User: Which surface of this transcriptional repressor from Bacillales does the starting minibinder cover?

Target: MDDHIVSVTQQVKHLGKRLTIQRRAVLLLMLTTRKFYTAKDIYHALKNEMPNITLSTVYTSLRFFVKMGIFKEHVHHDSPNQFECVVTMDEIQLPEVI

Starting binder: RAAILRALLAEFAAFARMMRLEGLDLNPEQFARQVREFLRLLREEGQQQGAPEEDLDAFFGNIDLLQQVFEEEAGEELARLFLEVMQQ

Predicted structure:
């Protein structure tokens, strides 16, 4: 088992107690859909359930998970970047939701 | 220290590009709100990475640099709106 994979799993396990409501929502959406999304796609998907969410918060959340190795960002020349989740629900062990 | 500020500038540039490609249907008030929130979050990231407050003050106070980066990534029209946000 690579030390990188173990480190990411431990970070996510501890992060479940520290994630903002907005970051948790972004993570759960990406874990369940298994598709490539732009920041605007995620924003629109969450806006109905979280009317106060902003595009900036969605974008920074996506970049947060990219830096942790949980998401991957695909850069395109003339179109918005797309994000994907590269871990599975079992690998993350998210905390229980009330 | 210099690596932290360089990373913050890269994140700012990426945000400007995202606003060009995905933020075009925002009115000026919505645009300003997104910019102000992003800058707040970006400063928090720099603090969490250990950047001294004086370095962060200098970084976010370098409005000419930030405007130039915004213009390069997002174009003159959005850079003008960005400058208006920073002047308020």
């Amino acid at each position: 088992m690579d030390d990188h994979i173990v480190s990411v799993t431990q970070q996510v396990k501890h992060l479940g107690k520290r994630l903002t409501i907005q970051r948790r929502a972004v993570l759960l959406l990406m874990l369940t859909t298994r598709k490539f999304y732009t920041a605007k796609d995620i924003y629109h998907a969450l806006k109905n359930e979280m009317p106060n969410i902003t595009l900036s918060t969605v974008y920074t959340s996506l970049r947060f998970f990219v830096k942790m190795g949980i998401f991957k960002e695909h850069v395109h020349h003339d179109s918005p970047n797309q994000f994907e989740c590269v871990v599975t629900m079992d690998e993350i062990q998210l905390p229980e939701v009330i | 220290r210099a690596a932290i500020l360089r990373a913050l500038l890269a994140e700012f540039a990426a945000f400007a590009r995202m606003m060009r490609l995905e933020g075009l249907d925002l009115n000026p008030e919505q645009f300003a709100r997104q910019v102000r929130e992003f800058l707040r979050l970006l400063r928090e990231e720099g603090q969490q990475q250990g950047a001294p407050e004086e370095d962060l003050d200098a970084f976010f106070g370098n409005i000419d640099l930030l405007q130039q980066v915004f213009e390069e990534e997002a174009g003159e029209e959005l850079a003008r709106l960005f400058l208006e946000v920073m002047q308020q």

Advisor: Its first two helices lie across the target's helical stretch from L55 to K67, reaching the area around K40 and the loop from H76 to N81. All structures and binding effects here are computed, and none is measured.

User: Take that design as the baseline. Binder R17 hydrogen-bonds to target N81 and the H76 and H77 backbone, L21 rests on target P80, and E37 contacts target S56 and T57. What is the predicted effect of R17Y, L21I and E37S together?

Advisor: Strongly negative. No reliable pose emerges. Losing the reach of arginine and glutamate may matter, but the three substitutions cannot be separated.

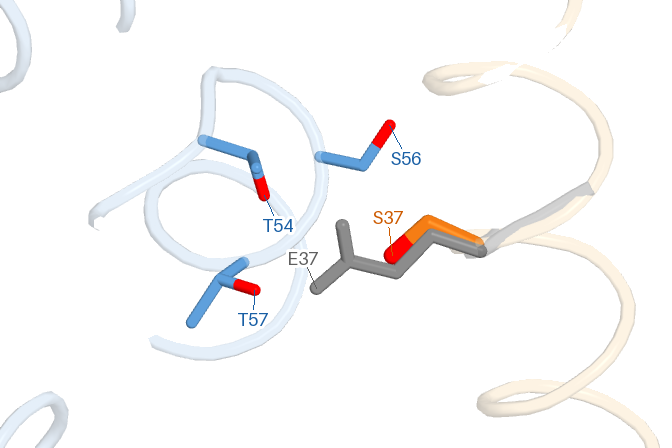
E37S near target T54, S56 and T57, overlaid on the earlier pose, with the old side chain gray, the new orange and the target blue. Only one of the repeated predictions is pictured each time, with dashes for its possible hydrogen bonds; some don't hold up in repeat predictions, and the text doesn't count them.

User: Besides L21 on target P80, binder L41 packs against target T60, and E45 pairs with target K67. How would a variant with L21Q, L41S and E45Q fare?

Advisor: Likely far worse than the baseline. Its placement is uncertain. Two nonpolar side chains and a charge go at once, and any could be responsible.

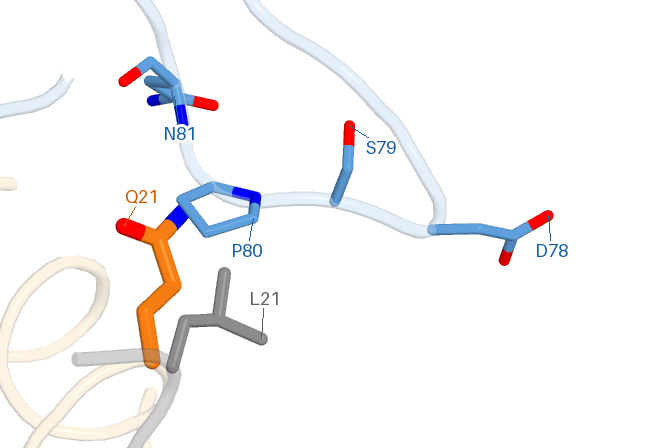
L21Q beside target D78, S79, P80 and N81.

User: Binder F15 lies against target Y59, F38 against target T60, and R17 holds the target's loop. Do F15W, R17Y and F38Y hurt binding?

Advisor: Yes, severely, in the prediction. There is no dependable pose, so crowding by larger rings or loss of arginine's hydrogen bonds are only guesses.

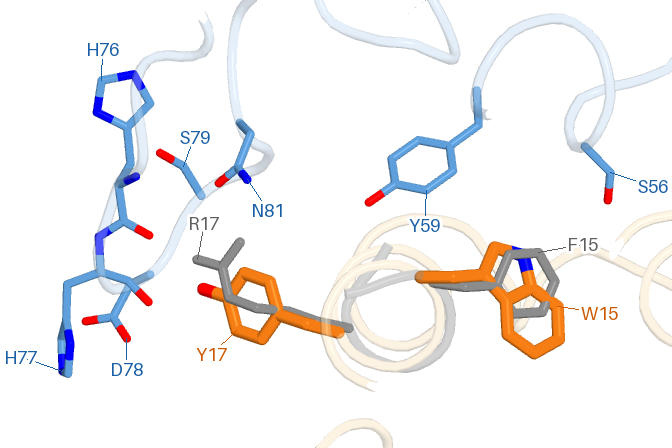
R17Y and F15W overlaid on the earlier pose, near target S56, Y59, H76 to S79 and N81.

User: Binder Q34, in helix 2, packs against target L55 and hydrogen-bonds to S56 and the backbone of both. Does Q34N weaken or strengthen the association?

Advisor: It is predicted to strengthen it greatly. Asparagine keeps those hydrogen bonds and packs against S56 instead of L55. Binder E22 gains packing and a backbone hydrogen bond at target A39, while E37 stops packing on S56. The shorter amide plausibly lets the binder settle more snugly. This variant becomes the baseline.

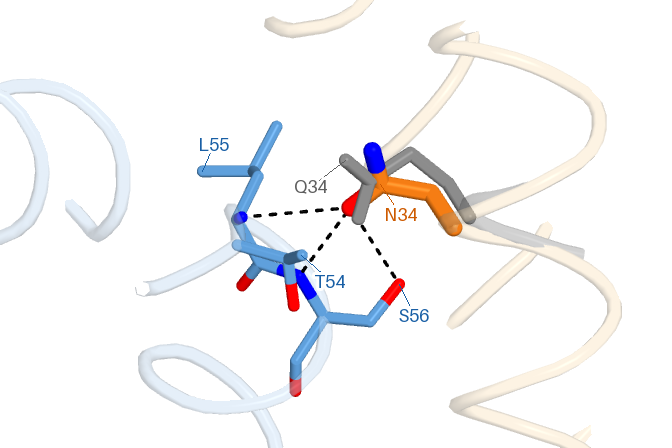
Q34N with target T54, L55 and S56.

User: Binder L21 still rests on target P80. What is the expected effect of L21E alone?

Advisor: Sharply negative, with no trustworthy pose. A carboxylate probably suits the nonpolar proline ring poorly, and nearby target D78 may repel it.

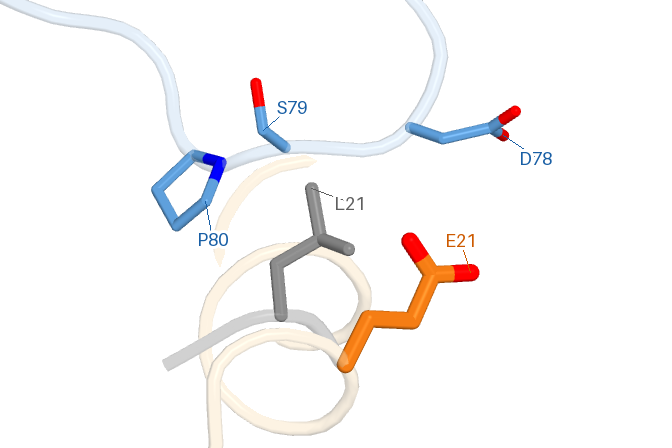
L21E overlaid on the earlier pose, beside target D78, S79 and P80.

User: Binder D25, in the loop after helix 1, forms a salt bridge with target K40. How would the binder fare with D25S?

Advisor: Likely much worse. It adopts a different pose, where serine has no consistent target contact. The cause could be the lost charge pair or a change in the loop's preferred shape.

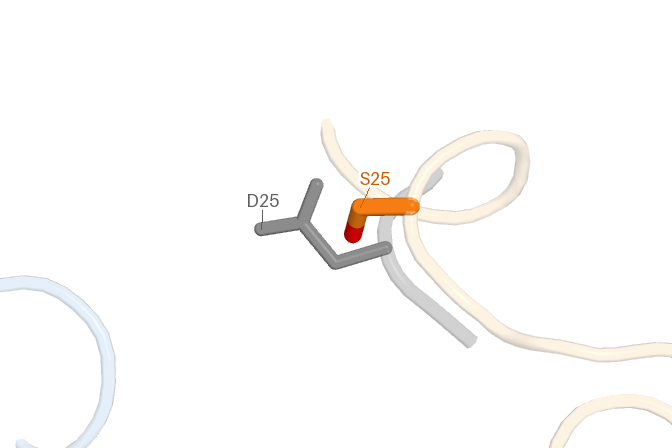
D25S with the old binder laid onto the new pose and no target residue close enough to draw.

User: Binder F15 touches target Y59, and R17 bonds to target H76 and N81. E22 hydrogen-bonds to target T38 and the A39 and K40 backbone, also touching P80. Do F15N, R17D and E22D hurt?

Advisor: Yes, predicted binding falls steeply, and the pose is unresolved. Removing a ring, reversing a charge and shortening a well-connected acid could each contribute.

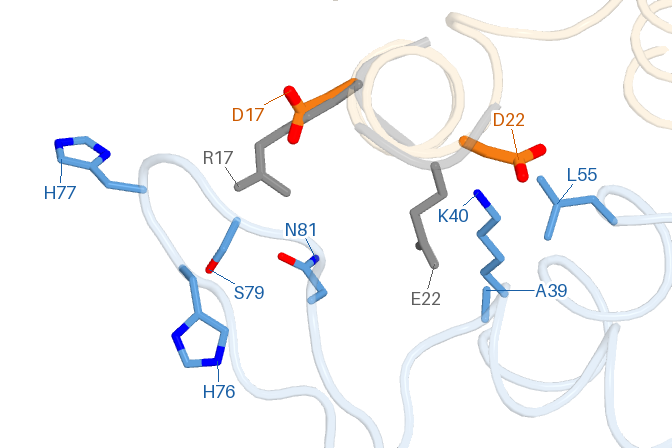
E22D and R17D overlaid on the earlier pose, near target A39, K40, L55, H76, H77, S79 and N81.

User: Binder A14 hydrogen-bonds through its backbone to target Y59, while L21 and F38 pack against target P80 and T60. Do A14G, L21R and F38Y weaken or strengthen the association?

Advisor: Neither, by prediction, so the baseline stays. G14 keeps the backbone bond. R21 still lies on P80 and bonds to the backbone of target H76, H77 and S79, while Y38 touches both Y59 and T60. Binder F15 gains target S56, but R17 loses target N81. Gains and losses may cancel.

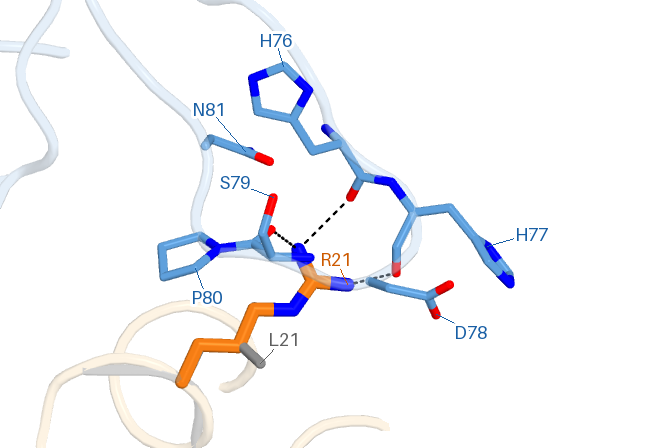
L21R with the target loop from H76 to N81.

User: In the baseline, binder R17 bonds to target N81 and the H76 backbone. What is the predicted effect of R17H?

Advisor: Heavily negative. The binder sits differently, and histidine makes no lasting target contact. It probably lacks the length and multiple hydrogen-bond donors that let arginine reach this loop.

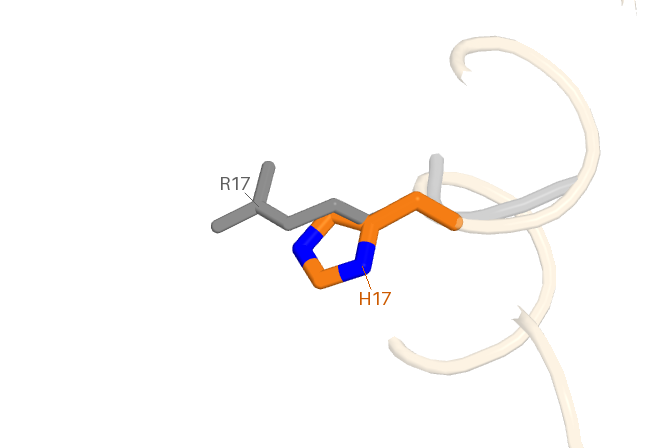
R17H with the old binder laid onto the new pose and no target residue within drawing range.

User: Along with R17's loop contacts, binder R33 bonds to the target's N52 backbone and touches T54, and E37 bonds to target T54 and T57. How would R17S, R33L and E37Q fare?

Advisor: Likely far below the baseline, without a credible pose. Replacing R17 might suffice, given the histidine result, so this says little about the other two.

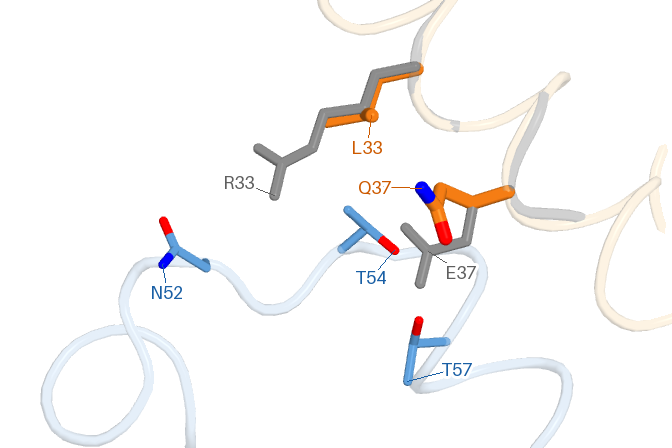
E37Q and R33L overlaid on the earlier pose, near target N52, T54 and T57.

User: Binder E37 also packs against target T54, alongside its two threonine hydrogen bonds. Does E37N hurt binding?

Advisor: Yes, it is predicted to hurt. Asparagine bonds to target T54, S56 and T57 but loses the T54 packing, while binder F15 gains S56. Glutamate's length and charge may suit these hydroxyls better, despite having fewer partners.

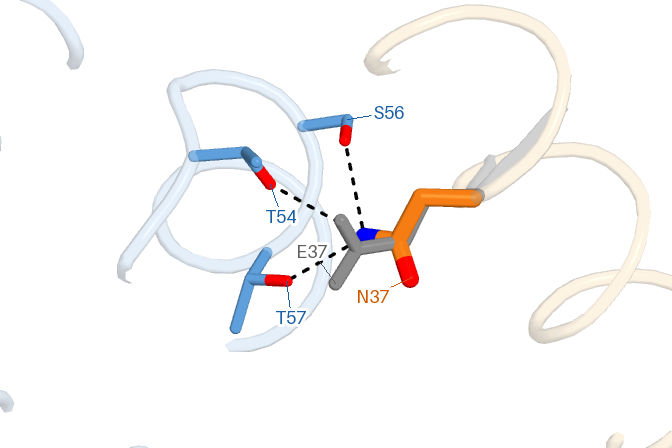
E37N with target T54, S56 and T57.

User: Binder M18 packs against target L55 and Y59, G23 just grazes L55, and F38 meets target T60. Do M18V, G23E and F38S weaken or strengthen the association?

Advisor: They are expected to weaken it greatly, and no convincing pose appears. Shrinking two hydrophobic side chains may hollow out the interface, though replacing a loop glycine could also matter.

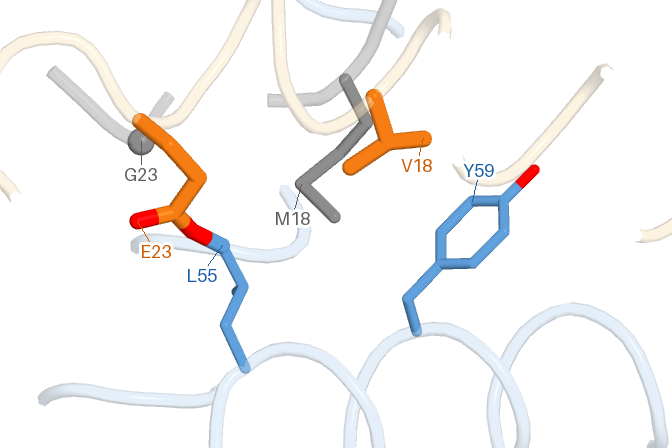
M18V and G23E near target L55 and Y59.

User: Binder A14 has its backbone bond to target Y59. What is the computed effect of A14G by itself?

Advisor: Positive. The bond persists, binder F15 adds packing against target S56, and F38 adds Y59. Glycine usually destabilizes helices, but removing the methyl here may let helix 1 approach more closely. A14G joins Q34N in the baseline.

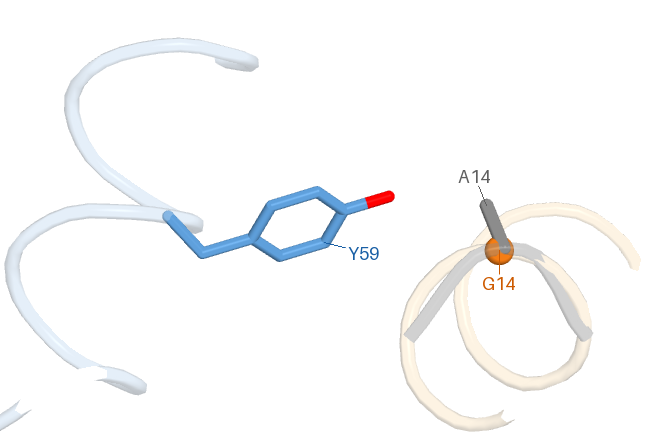
A14G beside target Y59.

User: Binder L21 and L41 rest on target P80 and T60, and Q48 only brushes target R18. How would L21E, L41Y and Q48Y fare?

Advisor: Likely far worse, with no secure placement. L21E is already very unfavorable alone, so the tyrosines cannot be judged.

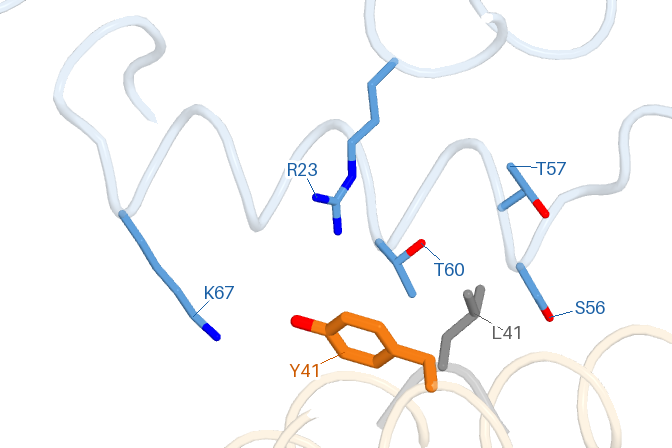
L41Y overlaid on the earlier pose, near target R23, S56, T57, T60 and K67.

User: Binder L5 has no regular target contact, F15 packs against target S56 and Y59, and E45 pairs with target K67. Do L5R, F15Y and E45D hurt?

Advisor: No, they are predicted to help. Y15 keeps the packing and adds a hydrogen bond to S56, D45 retains the salt bridge, and R5 stays out of contact. The new hydroxyl is a plausible explanation, but no variant isolates it. All three enter the baseline.

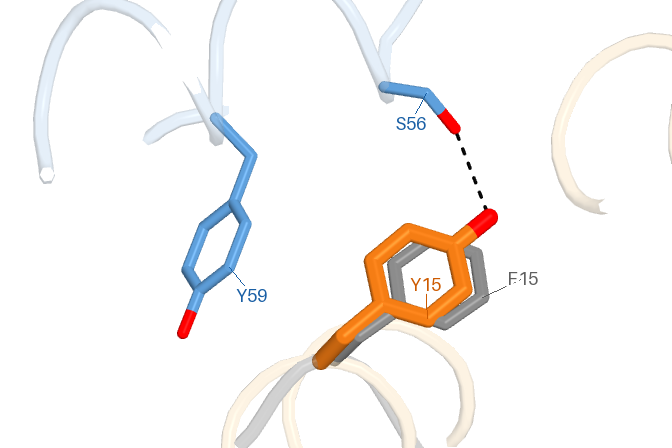
F15Y with target S56 and Y59.

User: Binder L21 now touches target S79 and P80. Does L21Y weaken or strengthen the association?

Advisor: Neither, as modelled. Tyrosine extends the packing to target D78, while binder E22 loses its bond to the target's A39 backbone. These may offset each other, and leucine stays.

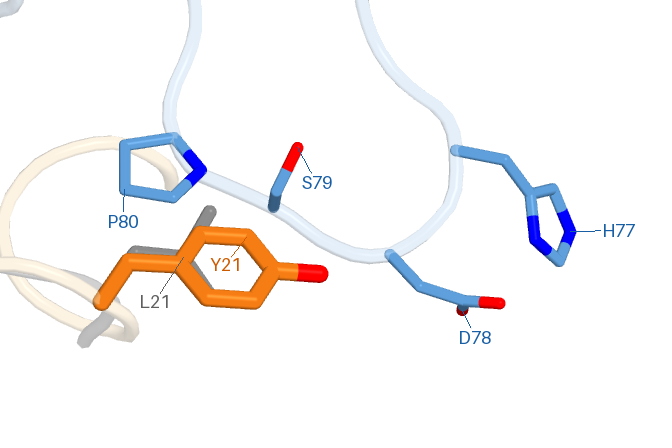
L21Y with target H77, D78, S79 and P80.

User: Binder Q30 and P52 lack stable target contacts, unlike L21 on that loop. What is the predicted effect of L21Y, Q30E and P52S?

Advisor: Neutral. Y21 again covers target D78 to P80, and binder Y15 gains a backbone bond to target Y59. E30 and S52 stay out of contact, which probably limits their influence. None is kept.

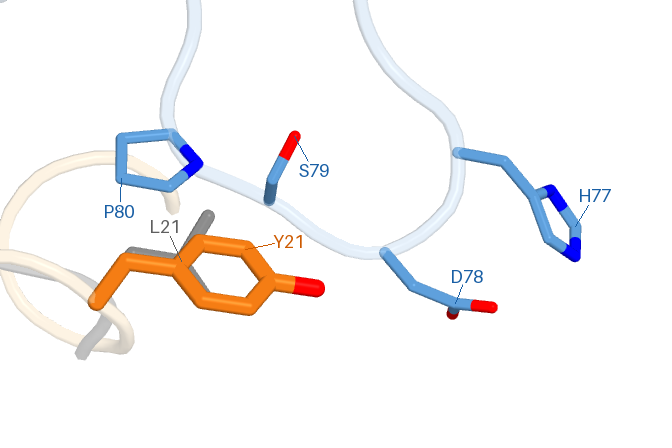
L21Y beside the target loop from H77 to P80.

User: Binder D25 still pairs with target K40. How would the binder fare with D25Y?

Advisor: Likely on par with the baseline, which stays. Tyrosine makes no persistent target contact, so the salt bridge appears dispensable here. The contacts do not explain why serine fares so differently, although the baseline has changed in between.

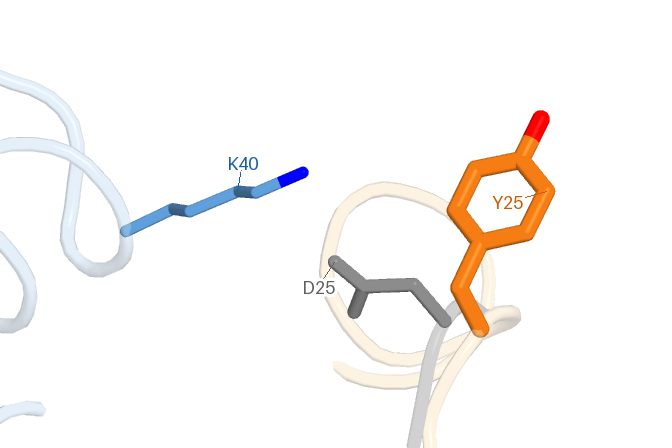
D25Y near target K40.

User: Binder L21 touches target S79 and P80, L41 touches target T60, and E71 has no steady partner. Do L21Y, L41D and E71R hurt?

Advisor: No, predicted binding is essentially unchanged. Y21 covers target D78 to P80 and bonds to the H77 backbone. D41 packs against T60 and hydrogen-bonds to it, perhaps compensating for the lost leucine, while R71 stays clear. Binder Y15 gains the Y59 backbone bond and E22 loses its A39 bond. The baseline stands.

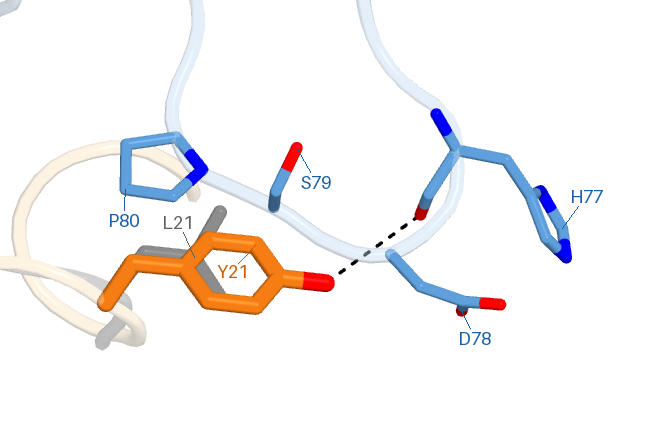
L21Y shown against target H77, D78, S79 and P80.

User: Which design is best overall?

Advisor: The one carrying L5R, A14G, F15Y, Q34N and E45D. It is predicted to bind far better than the starting design, with a confidently modelled interface.

Final binder: RAAIRRALLAEFAGYARMMRLEGLDLNPEQFARNVREFLRLLREDGQQQGAPEEDLDAFFGNIDLLQQVFEEEAGEELARLFLEVMQQ

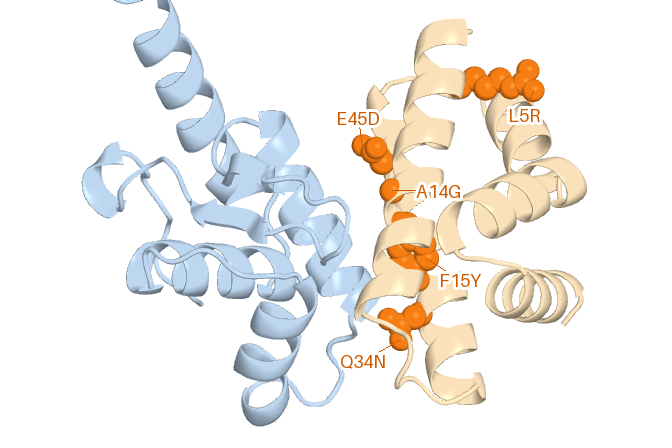
The final complex, with the target pale blue, the binder pale orange and side chains that differ from the start as orange spheres.

User: What does this target want from a binder?

Advisor: The predictions favor a close fit around target L55, S56, Y59 and T60. That means a short amide at binder position 34, glycine at 14, and an aromatic ring at 15, where tyrosine can bond to S56. Binder M18 and F38 supply packing, though neither is tested alone.

Around that center, they favor glutamate over asparagine at binder 37, facing target T54 and T57. The best design also keeps binder E22 against target T38 to K40, and acids at 11 and 45 facing target R63 and K67. Binder 21, over target P80, accepts leucine, tyrosine or, in combination, arginine. Binder 41 tolerates aspartate in one combination.

The predictions argue against glutamate at binder 21 and serine at 25, although the salt bridge at 25 seems optional. They also favor keeping binder R17: every variant replacing it fares far worse, even though it is not among the final model's steady contacts.